Sequence changes in a nanobody against a DUF968 domain-containing protein

The target was a DUF968 domain-containing protein from Gammaproteobacteria, and the binder was a nanobody of 121 residues. Residues of both are numbered sequentially along the chains shown here, not by an antibody scheme. Structures and outcomes alike were computed rather than measured: each effect was read from a predicted model of the complex, judged where the two proteins meet.

Target sequence: MIPKSKAWRSERYLAWVRSLPCCMTGEEGCEAHHVIGLGWGLSGWGLKAPDSFVMPLTPWAHRMVHQRAEWQPWQVEWLQQTIRAGLTEFANDPDIREQLTHALAFIAAREGATA

Starting nanobody: QVQLQESGGGLVQAGGSLRLSCAASRSIPNIYQSNWYRQPPGMQRELVATINSDGGAVYADSVKGRFTISRDRARNTVYLQMNSLKPEDTGVYYCNAVQDLNGLMNFRRYWGQGTQVTVSS

Co-folded model of the target and the binder:
């Protein structure tokens, strides 16, 4: 059985995300944090979410999300905010636009199923 | 132009309590977050507490369980309740508001002038 393709990766997109203010605090100086812990099947045990599922967090905020599970549901809104801004920024990049569109639809489907 | 003004600082003995207020001169639309920072003597400013638009709060580990951030939207005021104060809590406390101008993370930041908190041993 042939393994599935690796998750989508884009350094161009990650670099842009790192330039955004922190979703948790509004501060500058962010990392691109890949979503964790939502039961979406995108992360855990050596699996890292596609680069379309990142959000800007300072190192401190990043640690808080990893250490304090009560903050993990906040990632849903933070991802949606980041993706919407990315769709505006990369309107003329078909590869990035396609992946962000898919990620936003994925999130919407999961939010509708859990509401 | 909107201005933030802190109040409620002062001198207090260890174990005591203070309530800081951060009043905006008028309502700020589309507030993304409100924050409290502090700057201890001779040290860099550090984040103490954050409250987001939905009321969720985040605290620095050094103050968790002792400090509570809250908001009164009718009074355009954000509060920091500080209990069980320690000498290490001494510093200038600043409030900050982050407005999202366009819903696409285009932030404008507002800062207060600061209020001194001194905790004596």
């Amino acid at each position: 059985m042939i393994p599935k393709s690796k998750a989508w990766r884009s350094e161009r997109y990650l670099a842009w995300v790192r330039s955004l203010p922190c979703c948790m605090t509004g501060e500058e100086g962010c990392e691109a944090h890949h979503v964790i812990g939502l039961g979406w099947g995108l992360s855990g045990w050596g699996l890292k979410a596609p680069d379309s599922f990142v959000m800007p967090l300072t190192p401190w905020a990043h640690r808080m999300v990893h250490q304090r599970a009560e903050w993990q549901p906040w990632q849903v809104e933070w991802l949606q905010q980041t993706i919407r801004a990315g769709l505006t920024e990369f309107a003329n990049d078909p590869d990035i636009r396609e992946q962000l569109t898919h990620a936003l639809a994925f999130i919407a489907a999961r939010e509708g199923a859990t509401a | 132009q909107v201005q933030l003004q802190e109040s409620g600082g002062g001198l207090v003995q260890a174990g005591g309590s203070l309530r800081l207020s951060c009043a905006a001169s008028r309502s700020i639309p589309n507030i993304y977050q409100s924050n409290w920072y502090r700057q201890p003597p001779g040290m860099q400013r550090e984040l103490v507490a954050t409250i987001n638009s939905d009321g969720g709060a985040v605290y620095a580990d050094s103050v968790k369980g002792r400090f509570t951030i809250s908001r009164d939207r009718a009074r355009n005021t954000v509060y920091l309740q500080m209990n069980s104060l320690k000498p290490e809590d001494t510093g200038v406390y600043y409030c900050n508001a982050v407005q999202d101008l366009n819903g696409l993370m285009n932030f404008r930041r507002y800062w207060g002038q600061g209020t001194q908190v001194t905790v004596s041993s």

In its predicted pose, the starting nanobody gripped the target with all three CDRs and some framework residues. From CDR1, the side chains of Tyr32, Gln33 and Asn35 hydrogen-bonded to the backbone of the target's Cys23, Met24 and Thr25, in a loop. In CDR2, Asn52 lay against the target's Trp74, and Val58 against its Met24, Trp60 and Trp71. From CDR3, Leu104, Met105 and Phe107 supplied nonpolar contacts, while Arg109 formed a salt bridge with the target's Glu28. Framework residue Asp61 paired with the target's Arg68. This design was the first baseline; each round was compared with the baseline of its time, which changed only when a variant was predicted to be better.

The first round tested p.Ala57Arg, in CDR2. Under this swap, affinity for the target was predicted to go down, and the baseline stayed. Ala57 had made only a marginal contact with the target's Trp71. The arginine variant gave no pose reliable enough to show new contacts; the likeliest reason is that so long a side chain was hard to fit where a methyl group had been.

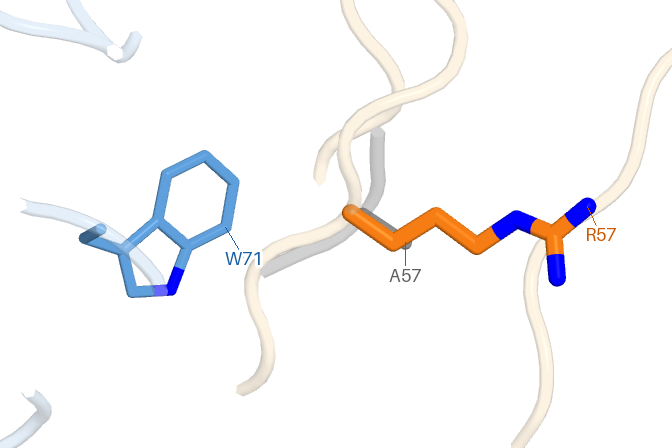
Close-up of p.Ala57Arg laid onto the earlier pose, with the old side chain in gray, the new one in orange and the target's Trp71 in blue. Throughout, dashed lines are the polar contacts of just the one model drawn; some don't hold up in repeat predictions, and the text doesn't count them.

The second round took p.Asn52Trp, also in CDR2. The swap was predicted to weaken affinity for the target, so it was dropped. Asn52 had rested against the target's Trp74. What the tryptophan touched could not be read with confidence, but its much larger ring system may have been too bulky for the space asparagine had filled.

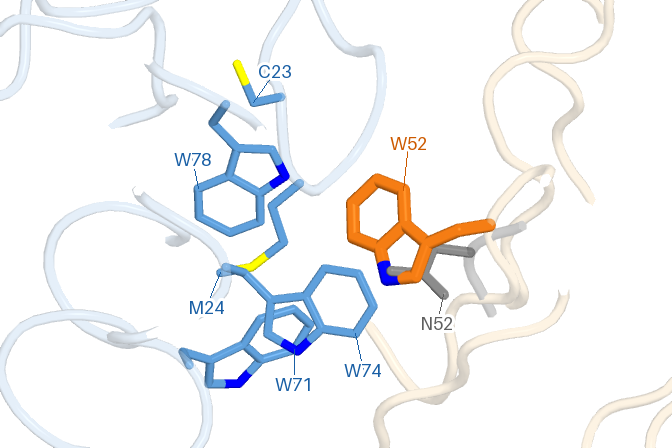
Close-up of p.Asn52Trp with the target's Cys23, Met24, Trp71, Trp74 and Trp78.

The third round turned to CDR1 with p.Tyr32Phe. Next to the baseline, this variant was predicted to bind the target worse, and it was not kept. Tyr32 had hydrogen-bonded to the backbone of the target's Cys23 and to Gln81, while also lying against both residues. Phenylalanine keeps the ring but lacks the hydroxyl, so the loss of those hydrogen bonds probably mattered, although the variant's own pose was uncertain.

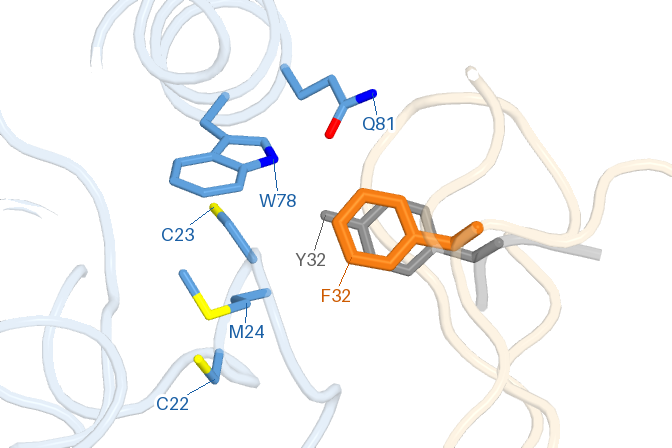
Close-up of p.Tyr32Phe with the target's Cys22, Cys23, Met24, Trp78 and Gln81.

The fourth round tried p.Tyr32Glu at the same position. Benchmarked against the baseline, it was ranked lower for predicted binding, and the baseline was unchanged. Glutamate can still hydrogen-bond, but it has no aromatic ring and brings a negative charge. Losing the ring's contact with the target's Cys23 and Gln81 is a plausible cause; the modelled interface was too unsure to confirm it.

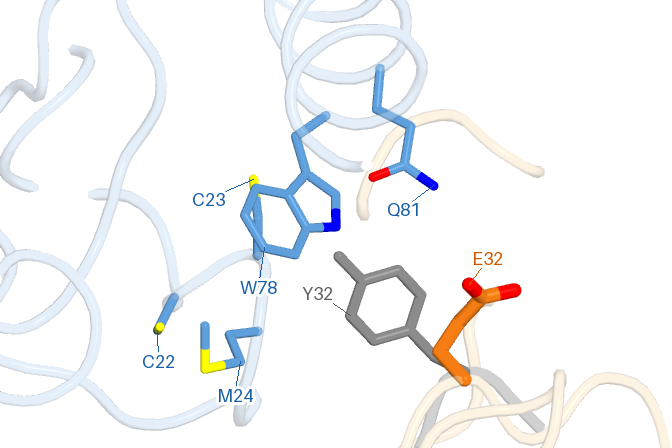
Close-up of p.Tyr32Glu with the target's Cys22, Cys23, Met24, Trp78 and Gln81.

The fifth round returned to CDR2 with p.Asn52Gln. The predicted outcome was a complex less stable than the baseline's, and asparagine was retained. Glutamine has the same amide group on a chain one carbon longer. With no dependable pose to compare, the reason remains open, but the contact with the target's Trp74 may depend on asparagine's shorter reach.

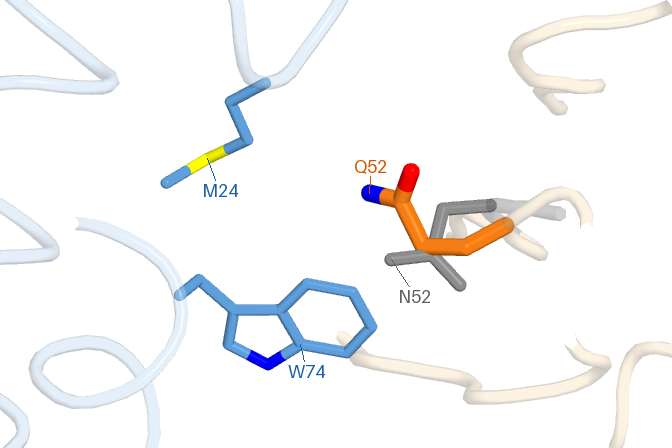
Close-up of p.Asn52Gln with the target's Met24 and Trp74.

The sixth round examined p.Arg109Lys, in CDR3. Under this swap, predicted affinity for the target went down, and the arginine stayed. Arg109 had combined a salt bridge to the target's Glu28 with a hydrogen bond to the backbone of Gly26. Lysine keeps the positive charge but has fewer groups for hydrogen bonding, which may be why it served less well; its contacts could not be established.

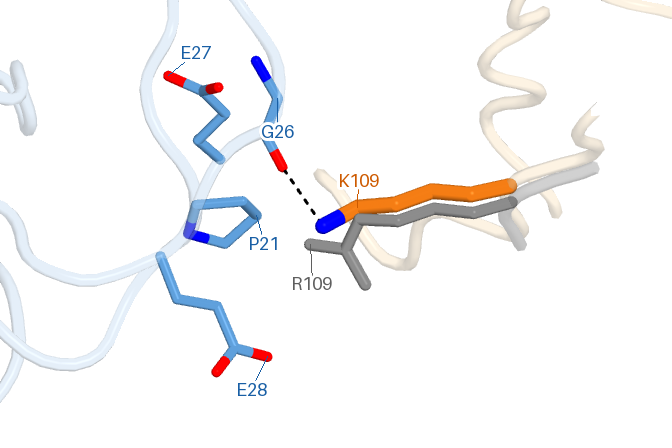
Close-up of p.Arg109Lys with the target's Pro21, Gly26, Glu27 and Glu28.

The seventh round made the swap p.Asp54Ser, in CDR2. It was predicted to improve affinity for the target by a large margin, and it became the new baseline. The contacts do not explain this: neither the aspartate nor the serine held a steady contact with the target, and Gln33 even lost its hydrogen bond to the backbone of Cys23. One possibility is that removing a negative charge helped, since the target has acidic residues, including Glu70 and Glu77, in this area.

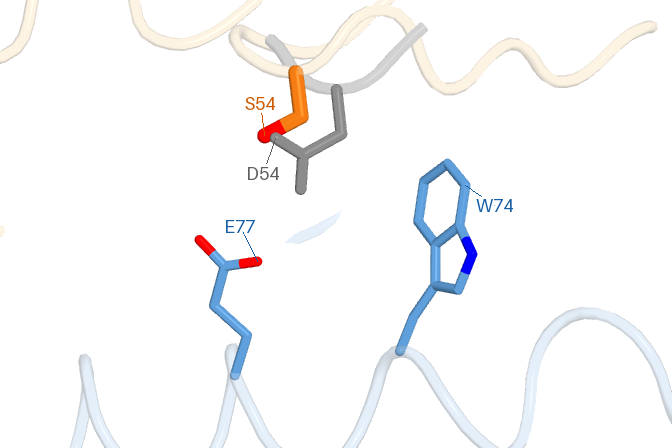
Close-up of p.Asp54Ser with the target's Trp74 and Glu77.

The eighth round placed a ring in CDR2 with p.Thr50Phe. Next to the baseline, this variant was predicted to bind the target far worse, and it was rejected. Thr50 had made only slight contact with the target's Met24 and Thr25. No trustworthy pose showed where the phenylalanine went, but its size is the likeliest difficulty.

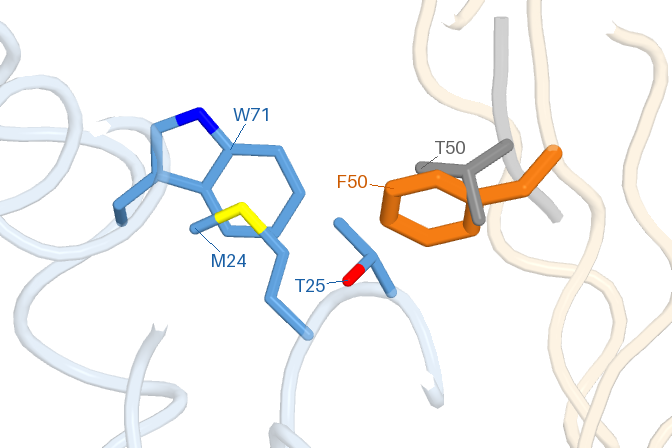
Close-up of p.Thr50Phe with the target's Met24, Thr25 and Trp71.

The ninth round joined a CDR1 swap to a CDR2 swap, p.Gln33Met + p.Asn52Asp. Benchmarked against the baseline, the pair was ranked far lower for predicted binding, and neither change was carried forward. Gln33 had hydrogen-bonded to the backbone of the target's Met24, which methionine's side chain is poorly suited to do; Asn52 had lain against Trp74, where aspartate introduces a negative charge. Either change could have done the harm, and the uncertain pose does not separate them.

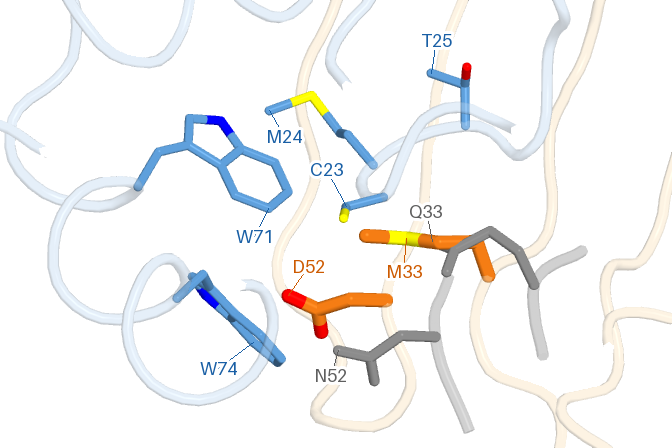
Close-up of p.Gln33Met + p.Asn52Asp with the target's Cys23, Met24, Thr25, Trp71 and Trp74.

The tenth round changed CDR1 with p.Asn35Lys. The predicted outcome was a more stable complex with the target, and the lysine entered the baseline alongside Ser54. Asn35 had hydrogen-bonded to the backbone of the target's Thr25; Lys35 did so to that of Met24 instead. The whole pose shifted: Tyr32 gained a hydrogen bond to Trp78 and Leu47 a contact with Trp71, while Tyr37 lost its hydrogen bond to Glu27. The longer, flexible lysine probably allowed this rearrangement, though its own share of the gain is unclear.

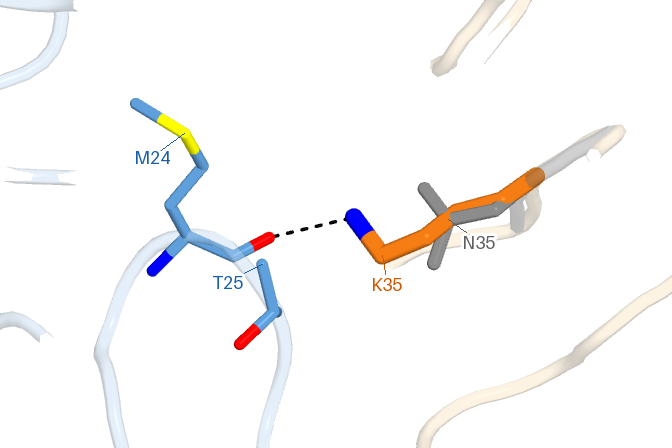
Close-up of p.Asn35Lys, the old binder laid onto the new pose, with the target's Met24 and Thr25.

The eleventh round revisited CDR2 with p.Ala57Asp. Under this swap, predicted affinity for the target held about steady, so the baseline was left as it was. Both alanine and aspartate made only a glancing contact with the target's Trp74. A side chain so little involved would be expected to matter little, provided its replacement stays fairly small.

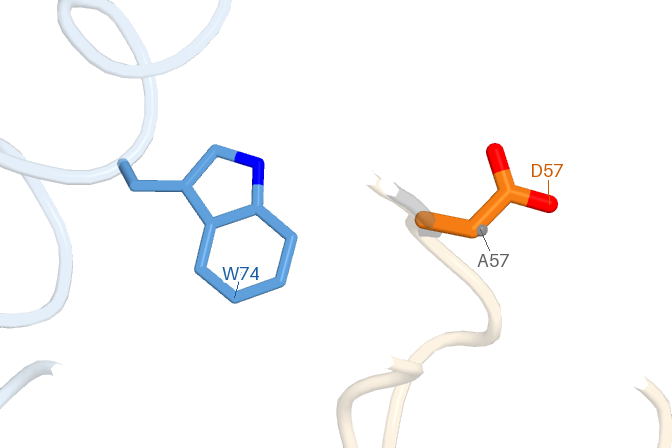
Close-up of p.Ala57Asp with the target's Trp74.

The twelfth round combined p.Val58Ala in CDR2 with p.Arg109Asp in CDR3. The pair was predicted to weaken affinity for the target severely, and both original residues stayed. Val58 had lain against the target's Glu70, Trp71 and Trp74, and Arg109 had formed a salt bridge with Glu27. Alanine offers less nonpolar surface, and aspartate reverses the charge opposite an acidic residue. Both losses could have contributed, but the two were not tested apart and the variant's pose was unreliable.

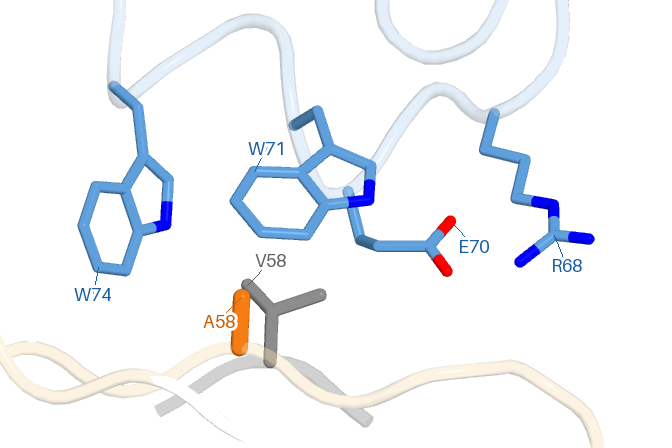
Close-up of p.Val58Ala with the target's Arg68, Glu70, Trp71 and Trp74.

The thirteenth round repeated p.Thr50Phe on the shifted pose. Next to the baseline, the variant was again predicted to bind the target far worse, and threonine was kept. Here the model was clearer: the phenylalanine still touched the target's Trp71 and Trp74, as threonine had. Around it, however, Tyr32 lost its hydrogen bond to Trp78, and the hydrogen bonds of Gln33 and Lys35 moved to different backbone positions. The bulkier ring may have disturbed its neighbors, though these contacts alone hardly account for so large a drop.

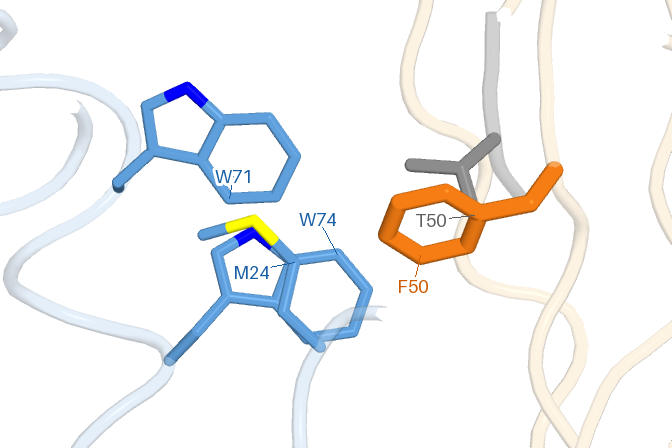
Close-up of p.Thr50Phe on the later baseline with the target's Met24, Trp71 and Trp74.

The fourteenth round tested p.Gln33Ile, in CDR1. Benchmarked against the baseline, it was ranked far lower for predicted binding and was set aside. Gln33 had hydrogen-bonded to the backbone of the target's Cys23 and rested on Trp74; Ile33 touched Thr25 instead. The pose shifted, and Tyr32 lost its contacts with Cys23 and its hydrogen bond to Trp78. Isoleucine's side chain cannot form hydrogen bonds, which probably cost the loop an anchor that the new nonpolar contacts did not replace.

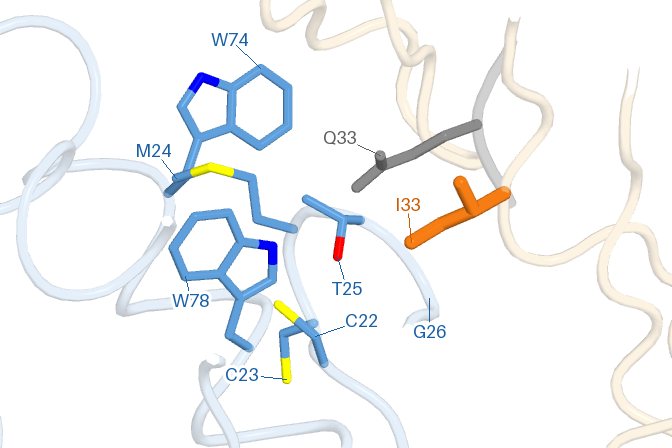
Close-up of p.Gln33Ile with the target's Cys22, Cys23, Met24, Thr25, Gly26, Trp74 and Trp78.

The fifteenth round paired p.Gly56Ala in CDR2 with p.Val98Ile in CDR3. The predicted outcome was a more stable complex with the target, and both changes joined the baseline. Ala56 now rested against the target's Trp74, which glycine had scarcely met, and Ile98 did the same with Thr25, where valine had been marginal. Met105 lost a contact with Ala85. The small additions of nonpolar surface probably helped, but nothing shows how the gain was divided between them.

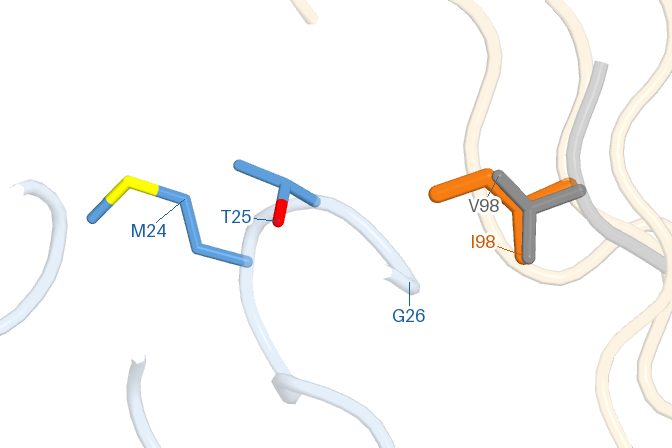
Close-up of p.Val98Ile with the target's Met24, Thr25 and Gly26.

The sixteenth round swapped a CDR3 residue, p.Met105Glu. Under this change, predicted affinity for the target fell sharply, and the methionine remained. Met105 had touched the target's Leu20, Pro56, Gln81 and Thr82; Glu105 kept only Leu20 and came near Glu89, which carries the same charge. Putting a charged group in place of a nonpolar one here probably cost contact and added repulsion.

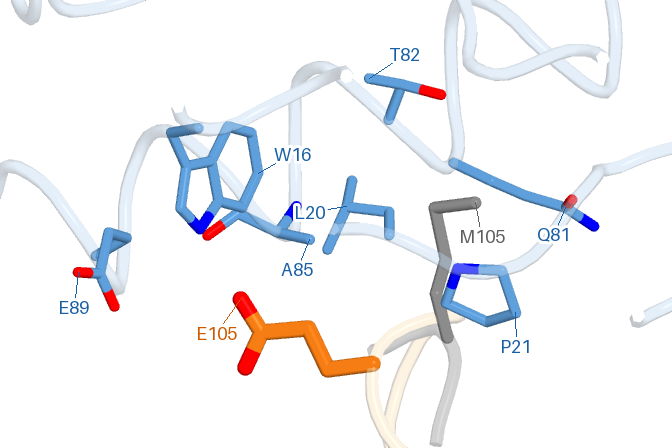
Close-up of p.Met105Glu with the target's Trp16, Leu20, Pro21, Gln81, Thr82, Ala85 and Glu89.

The overall best design was therefore the baseline from the fifteenth round, carrying p.Asp54Ser + p.Asn35Lys + p.Gly56Ala + p.Val98Ile. It was predicted to bind far better than the starting nanobody, with a confidently modelled interface.

Best nanobody: QVQLQESGGGLVQAGGSLRLSCAASRSIPNIYQSKWYRQPPGMQRELVATINSSGAAVYADSVKGRFTISRDRARNTVYLQMNSLKPEDTGVYYCNAIQDLNGLMNFRRYWGQGTQVTVSS

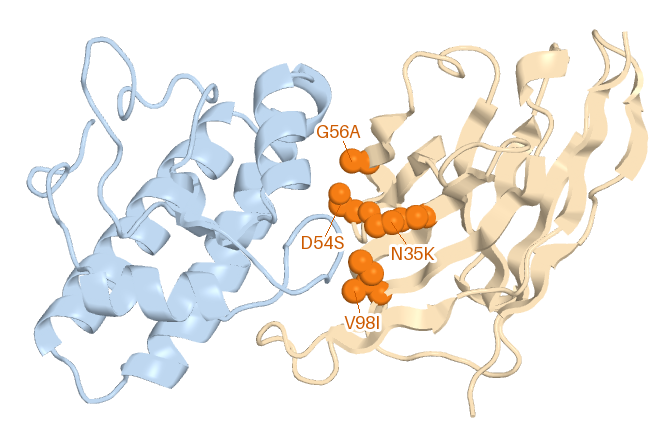
The whole complex, with the target in pale blue, the binder in pale orange and the side chains that differ from the start as orange spheres.

For this target, the predictions favor a CDR1 that can hydrogen-bond to the backbone of the loop around Cys23 and Met24. Tyr32 appears to need both its ring and its hydroxyl, Gln33 should stay polar, and lysine is preferred to asparagine at position 35. Against the target's Trp71 and Trp74, CDR2 does best with compact side chains: threonine at 50, asparagine at 52 and, with less certainty, alanine at 56. Phenylalanine at 50 and tryptophan or glutamine at 52 are to be avoided. Val58 is worth keeping for its contacts, although its replacement was tried only beside another change. Serine is favored over aspartate at 54 for reasons the contacts leave open, and position 57 accepts alanine or aspartate but not arginine. In CDR3, Met105 should remain nonpolar and Arg109 should remain arginine, facing the target's acidic Glu27 and Glu28; isoleucine at 98 is a tentative gain, since it was tested only together with alanine at 56.